Student: The target is the YozE SAM-like fold from Sphingobium: MEHAGPAQFAAGKKPPFGQWLIEQDKRTGAIGDLAKHARADRAFPRNGGVKDVWKRLNSIQVESEIYDAMEEAELDYLAL

The starting nanobody, numbered sequentially along its chain: QVQLQESGGGLVQAGGSLRLSCAASGRTSSLNFMGWFRQAPGKEREFVTAIYWRSGTTNYADSVKGRFTISRDNAKNTAYLQMNSLKPEDTAVYYCAGRVVLLGRDVVLEWYWGQGTQVTVSS

Structure prediction before any mutation:
Amino acid sequence: MEHAGPAQFAAGKKPPFGQWLIEQDKRTGAIGDLAKHARADRAFPRNGGVKDVWKRLNSIQVESEIYDAMEEAELDYLAL
Amino acid sequence: QVQLQESGGGLVQAGGSLRLSCAASGRTSSLNFMGWFRQAPGKEREFVTAIYWRSGTTNYADSVKGRFTISRDNAKNTAYLQMNSLKPEDTAVYYCAGRVVLLGRDVVLEWYWGQGTQVTVSS
């Protein structure tokens, strides 16, 4: 079972990851800071999934604390 | 590539406990977290819990908070799920999951899954 992620999540019940993330900009802490950076990024994949967001962050070579914040955000998103 | 070997599971009465294990082998240095999802009959697979491999940070689905605990043994590349105060609604196949993210010229994001283990909680 080495393949796609949990695509059978209640996918129609929550927004795409990128959309969810930009809505976290009022939170304090690392996830809030990440969301603020994402909101300011005109090329941010607002309708993208987790991989699309990783691609964007990797392509602009963000600081390591942003990568760490992305991991935390992903876990919060999975737990919804 | 990563291989996940699950163990544990079985039949237990409501209020009882079980402990699941998931041992990772192969190219495990690239794992960013390990965790469990579960799937009850007629339902979609849902997130239960995960632990970040480097930091040890955890999160839990609301339905299991306070009853389930995830832990890890880095020397054995193994995650454990302690399930206490089990309820009939916890009945499901539990799948260990591992997630790899590689950040290079291209991004590689891959999920690895165990074979699944049945947990049945009788009332």

Tutor: Every structure and binding outcome here is computed, not measured.

Student: Does the nanobody bind better after A50Y+R54Y?

Tutor: No, it's predicted to be worse. In CDR2, Y50 rests against target L75, which alanine only grazes. But Y54 gives up arginine's salt bridges to target D68 and E71, and that acidic patch probably prefers a positive charge.

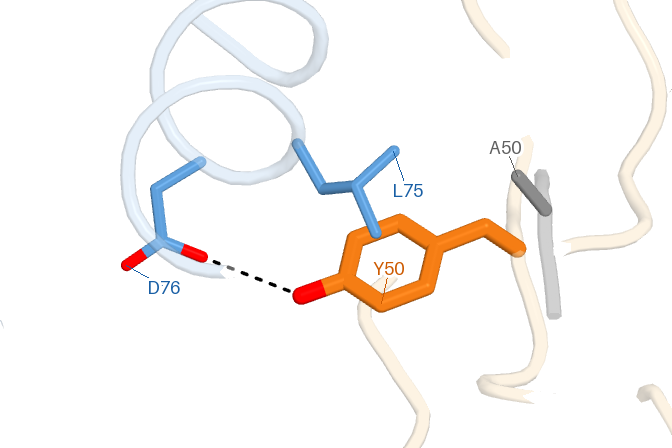
A50Y beside target L75 and D76, with the old side chain gray, the new one orange and target residues blue. Only one of the repeated predictions is pictured each time, with dashes for its possible hydrogen bonds; the text follows the consensus of the predictions, so the two can differ.

Student: Would W111R+Y112L make binding worse or better?

Tutor: Worse, by prediction. CDR3's W111 lies against target A4, G5, P6 and L78, with a backbone hydrogen bond to H3. Arginine keeps almost none of this, and framework F37 and W113 lose target P6. Position 112 has no steady contact either way.

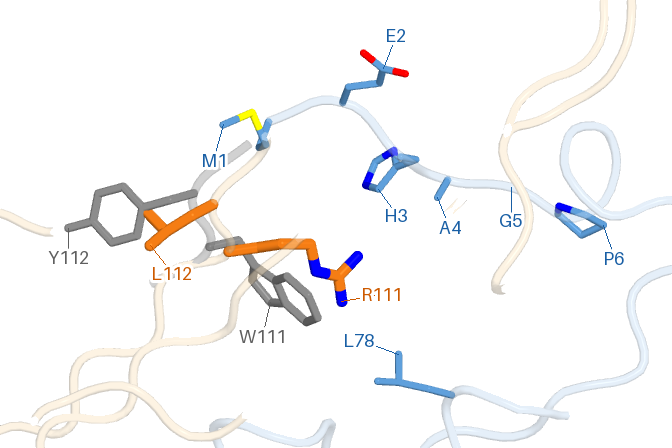
W111R+Y112L beside target H3 to P6 and L78.

Student: What happens with T58S+W111D?

Tutor: Predicted binding is roughly unchanged, so we keep the starting design. CDR2's T58 only brushes target L75, and serine loses that. D111 loses all of tryptophan's contacts and the pose shifts. The contacts don't explain why this is tolerated.

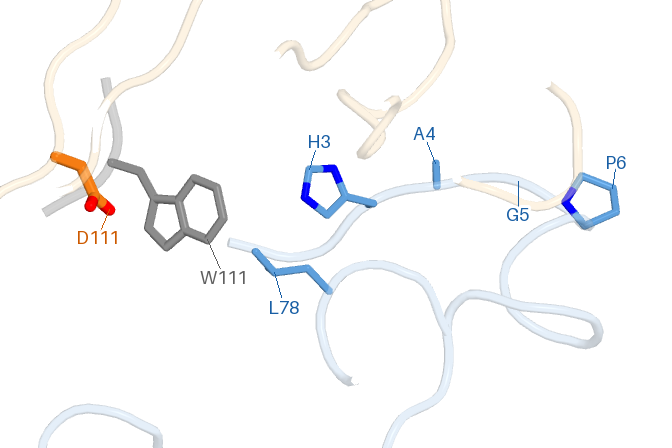
W111D beside target H3 to P6 and L78.

Student: Is binding better after A50F+L103A?

Tutor: No, the prediction is worse. F50 gains contact with target L75, but CDR3's L103 spans target W54, N58 and Y67, and alanine reaches only N58. Losing that hydrophobic cover may be the cost, though the added bulk at 50 could contribute.

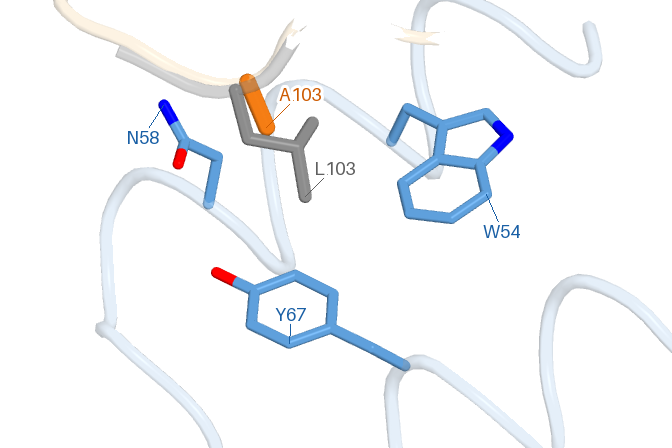
L103A beside target W54, N58 and Y67.

Student: Would Y52F+R105T hurt or help?

Tutor: Neither, as modelled, so they aren't kept. F52 in CDR2 loses tyrosine's hydrogen bond to the backbone of target E71, but still lies against E71 and L75 and adds E72. The ring may matter more than its hydroxyl. CDR3's R105 merely skims target N58, so threonine has little to lose.

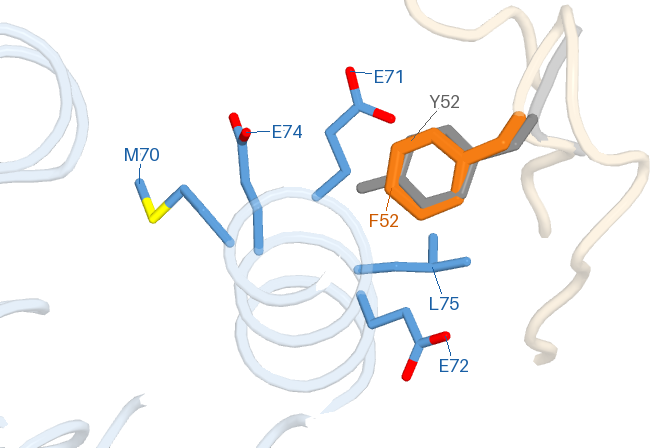
Y52F beside target E71, E72 and L75.

Student: What if we go with N59K+W111L?

Tutor: Predicted binding weakens. In CDR2, K59 stays on target L75 and turns a hydrogen bond with D76 into a salt bridge. L111 only grazes target H3 and F9, and the binder's F37 and W113 again lose P6. That loss may outweigh the new charge pair, though W111D cautions against blaming tryptophan's removal alone.

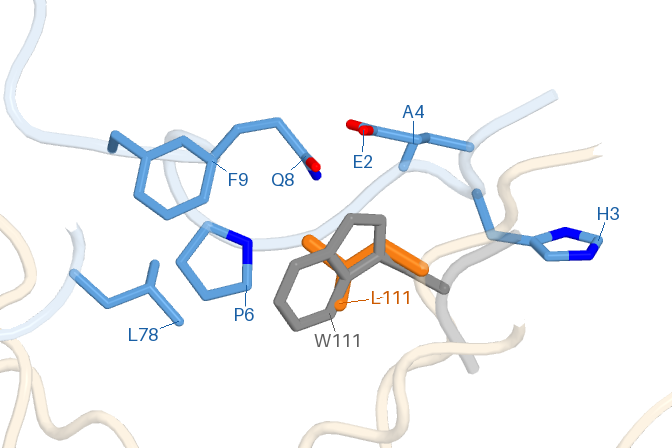
W111L beside target H3, P6, F9 and L78.

Student: Does R54I+L109P improve binding?

Tutor: No, it's modelled as worse. Isoleucine cannot keep the salt bridges to target D68 and E71. In CDR3, proline trades leucine's contacts with target V50 and K51 for W54, and the pose shifts. Lost charge or a constrained backbone could be responsible.

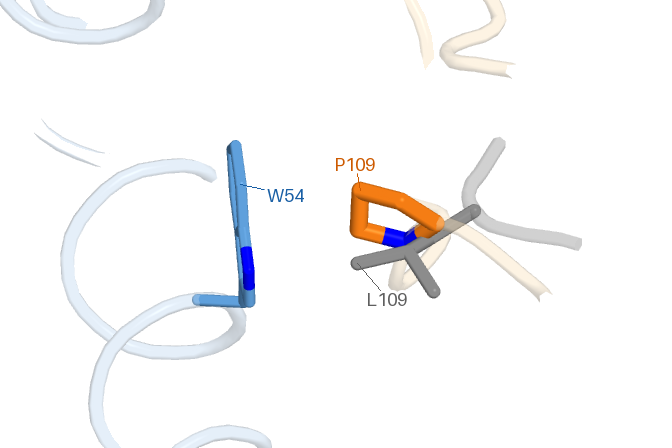
L109P beside target W54, with the old binder laid onto the new pose.

Student: Would N59Y+V107Y make it worse or better?

Tutor: Better, by prediction, and this becomes the current lead. Y59 drops the hydrogen bond to target D76 but stays on L75, a leucine that plausibly suits a ring. In CDR3, Y107 gives up valine's packing on target W54 and K55, keeps N58 and hydrogen-bonds to the K55 backbone. The binder's N32 also gains a hydrogen bond to target Y67. Neither swap can take sole credit.

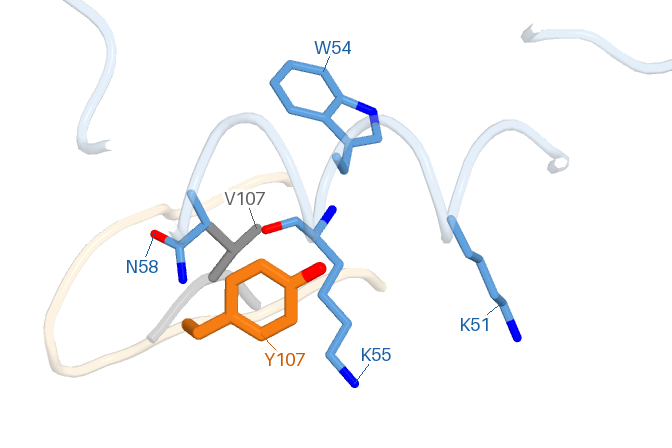
V107Y beside target K51, W54, K55 and N58, with the old binder laid onto the new pose.

Student: What does F33V+Y52V do to that lead?

Tutor: It weakens predicted binding. V33 in CDR1 keeps target L75 and adds E71, but V52 loses tyrosine's contact with E71 and hardly reaches L75. The pose shifts, suggesting that two small side chains support this helix less well than two rings.

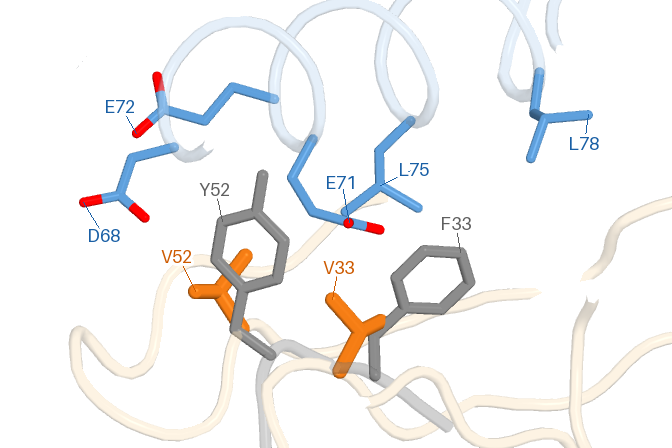
F33V+Y52V beside target D68, E71, E72, L75 and L78.

Student: Is binding better after F33Y+R99Y?

Tutor: No, it's predicted to be far worse. Y33 keeps target L75 and adds a hydrogen bond to the E71 backbone. CDR3's Y99 hydrogen-bonds to target W54 and E74, but arginine's salt bridge to E74 is gone. Neutral hydrogen bonds may be a poor substitute beside that acid.

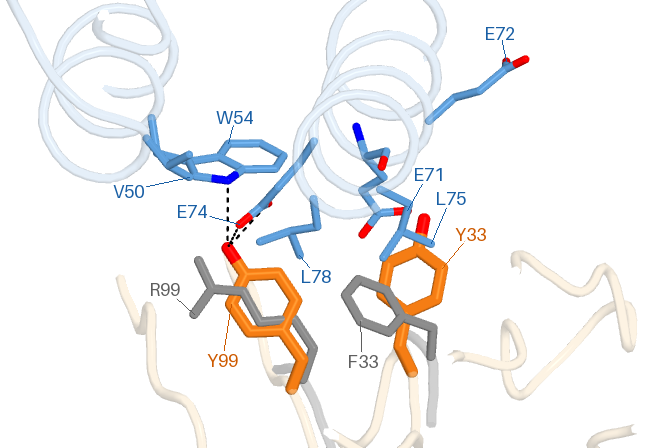
F33Y+R99Y beside target W54, E71, E74 and L75.

Student: Would Y59N+L109I hurt or help?

Tutor: They hurt badly in the prediction. N59 regains its hydrogen bond to target D76, while I109 keeps target W54 but loses K51. The binder's N32 and V101 also lose target Y67. This fits a preference for tyrosine at 59, leucine at 109, or both.

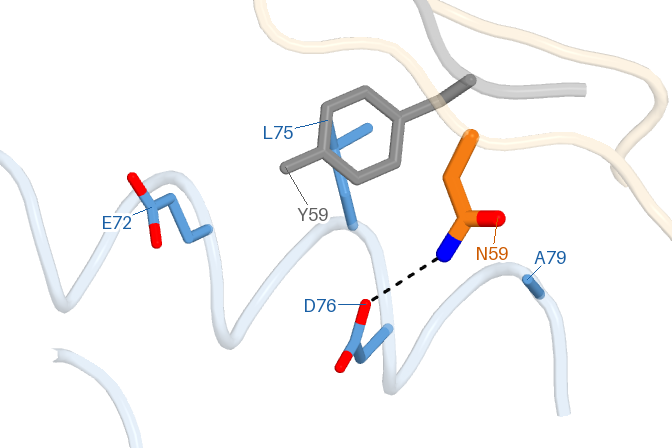
Y59N beside target E72, L75, D76 and A79.

Student: What happens with F33L+V101Y?

Tutor: Predicted binding drops. L33 keeps target L75 and adds E71. CDR3's V101 sits against target W54 and Y67, with a backbone hydrogen bond to Y67, whereas tyrosine finds no steady contact. The pose shifts, perhaps because the ring is too large there.

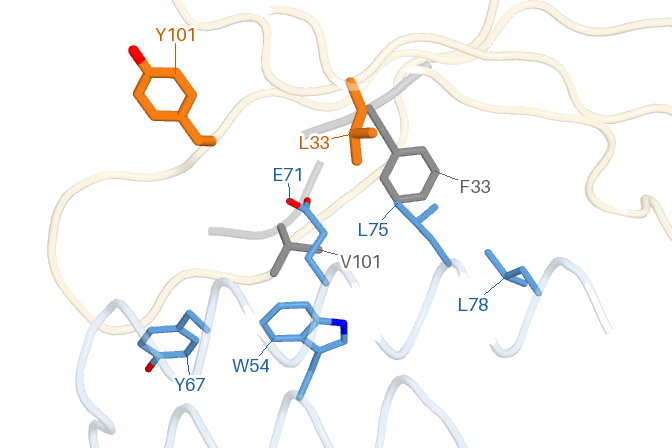
F33L+V101Y beside target W54, Y67, E71 and L75.

Student: Does V101L+Y107V improve binding?

Tutor: No, it's predicted to be about the same, so the current lead stays. L101 keeps target W54 but loses Y67. V107 trades the hydrogen bond to target K55 for packing along K51, W54, K55 and N58. Gains and losses may cancel.

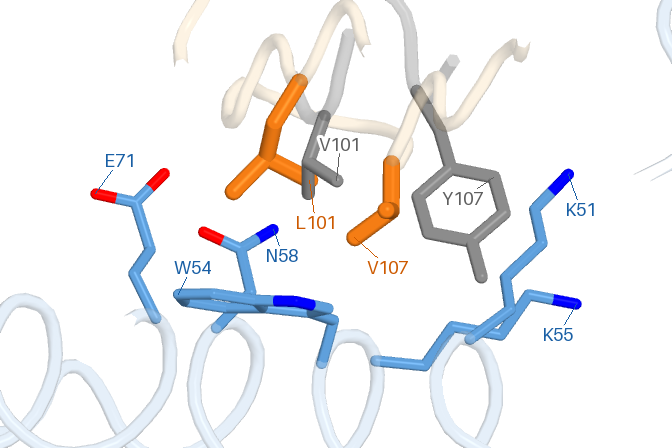
V101L+Y107V beside target K51, W54, K55, N58 and E71, with the old binder laid onto the new pose.

Student: Would V101L+G104T be worse or better?

Tutor: Far worse, as modelled. L101 again keeps only target W54. T104 loses glycine's backbone hydrogen bond to target N58, and the binder's Y107 lets go of K55 and N58. Since L101 is tolerated alongside V107, I suspect threonine: this part of CDR3 may need glycine's flexibility.

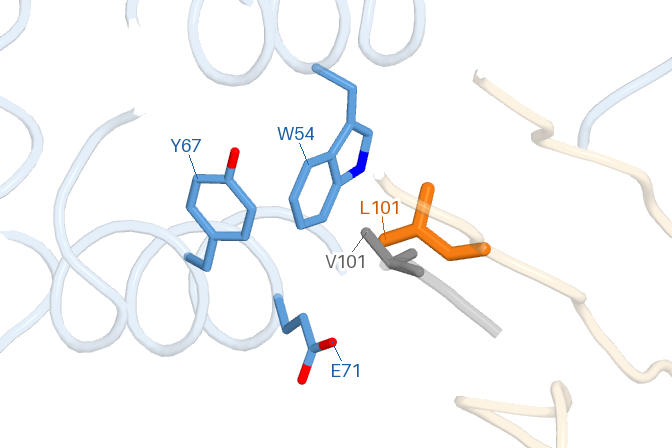
V101L beside target W54, Y67 and E71.

Student: What if we go with F33P+L103I?

Tutor: Predicted binding falls sharply. The lead's F33 touches target L75, and its L103 covers target W54, N58 and Y67, but this variant cannot be placed reliably, so there are no new contacts to compare. Proline might distort CDR1, or isoleucine might fit poorly.

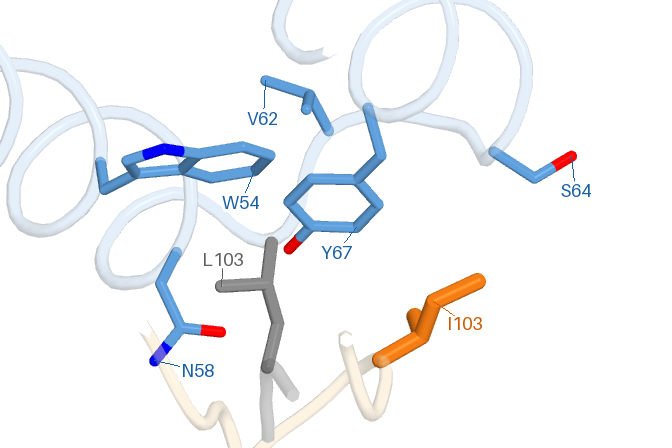
L103I beside target W54, N58 and Y67.

Student: Is binding better after R99K+Y107S?

Tutor: No, the prediction is far worse. K99 keeps the salt bridge to target E74. S107 stays on target N58 and hydrogen-bonds there instead of to K55, while the binder's W111 loses target L78. These modest changes don't explain so large a drop, though serine offers less surface and lysine fewer hydrogen-bonding options.

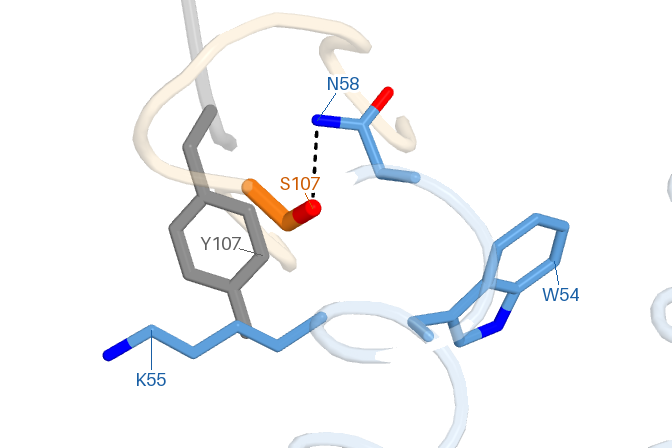
Y107S beside target W54, K55 and N58, with the old binder laid onto the new pose.

Student: Would F33W+Y107V hurt or help?

Tutor: They're predicted to help, making this the current lead. W33 keeps target L75 with a larger ring. V107 packs along target W54, K55 and N58, and its backbone now hydrogen-bonds to K51 in place of tyrosine's bond to K55. Elsewhere, the binder's Y52, Y59 and R99 gain polar links to target D68, E72 and E71 respectively, though N32 and V101 lose Y67. Tryptophan may help seat these neighbors, but the swaps come together.

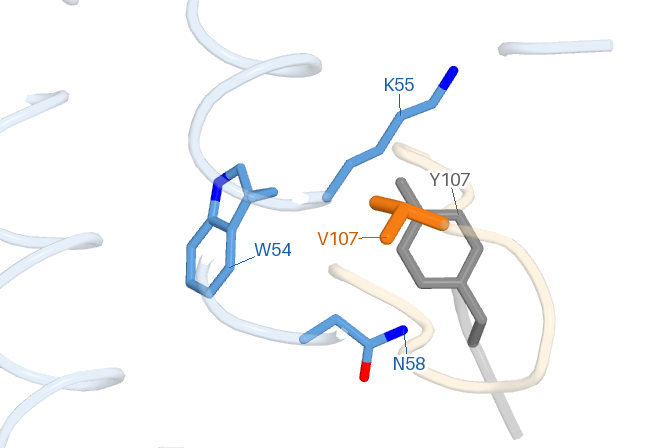
Y107V beside target W54, K55 and N58, with the old binder laid onto the new pose.

Student: Which design is best overall?

Tutor: That one. With position 107 back to valine, it differs from the start by F33W+N59Y, and is predicted to bind far better, with a confidently modelled interface.

Its sequence is: QVQLQESGGGLVQAGGSLRLSCAASGRTSSLNWMGWFRQAPGKEREFVTAIYWRSGTTYYADSVKGRFTISRDNAKNTAYLQMNSLKPEDTAVYYCAGRVVLLGRDVVLEWYWGQGTQVTVSS

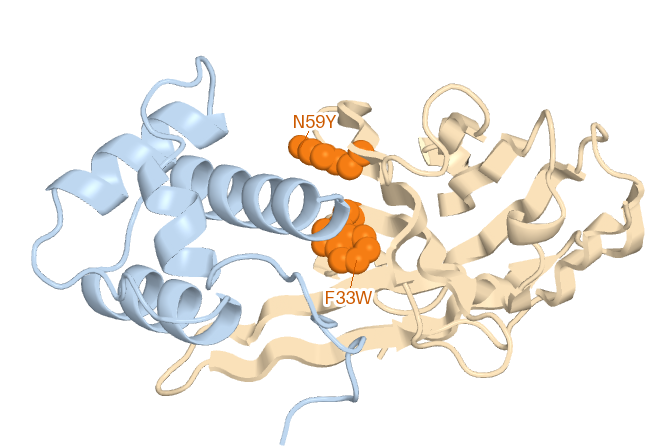
The whole final complex, with the target pale blue, the binder pale orange and side chains that differ from the start as orange spheres.

Student: So what does this target want from a binder?

Tutor: The predictions favor aromatic rings at binder positions 33, 52 and 59 around target L75, and arginines at 54 and 99 facing the acidic D68, E71 and E74. Around target W54 and N58, they favor the aliphatic V101, L103, V107 and L109, with glycine at 104, although tyrosine also serves at 107. The binder's F37, W111 and W113 cover the target's N-terminal loop around P6, with mixed evidence on whether W111 is needed, and F47 covers target L78 and A79.

They disfavor designs that replace those arginines, shrink 33, 103 or 107, put rings at 50 or 101, or introduce proline at 33 or 109. All these swaps come in pairs, so the lesson for any one position remains an inference.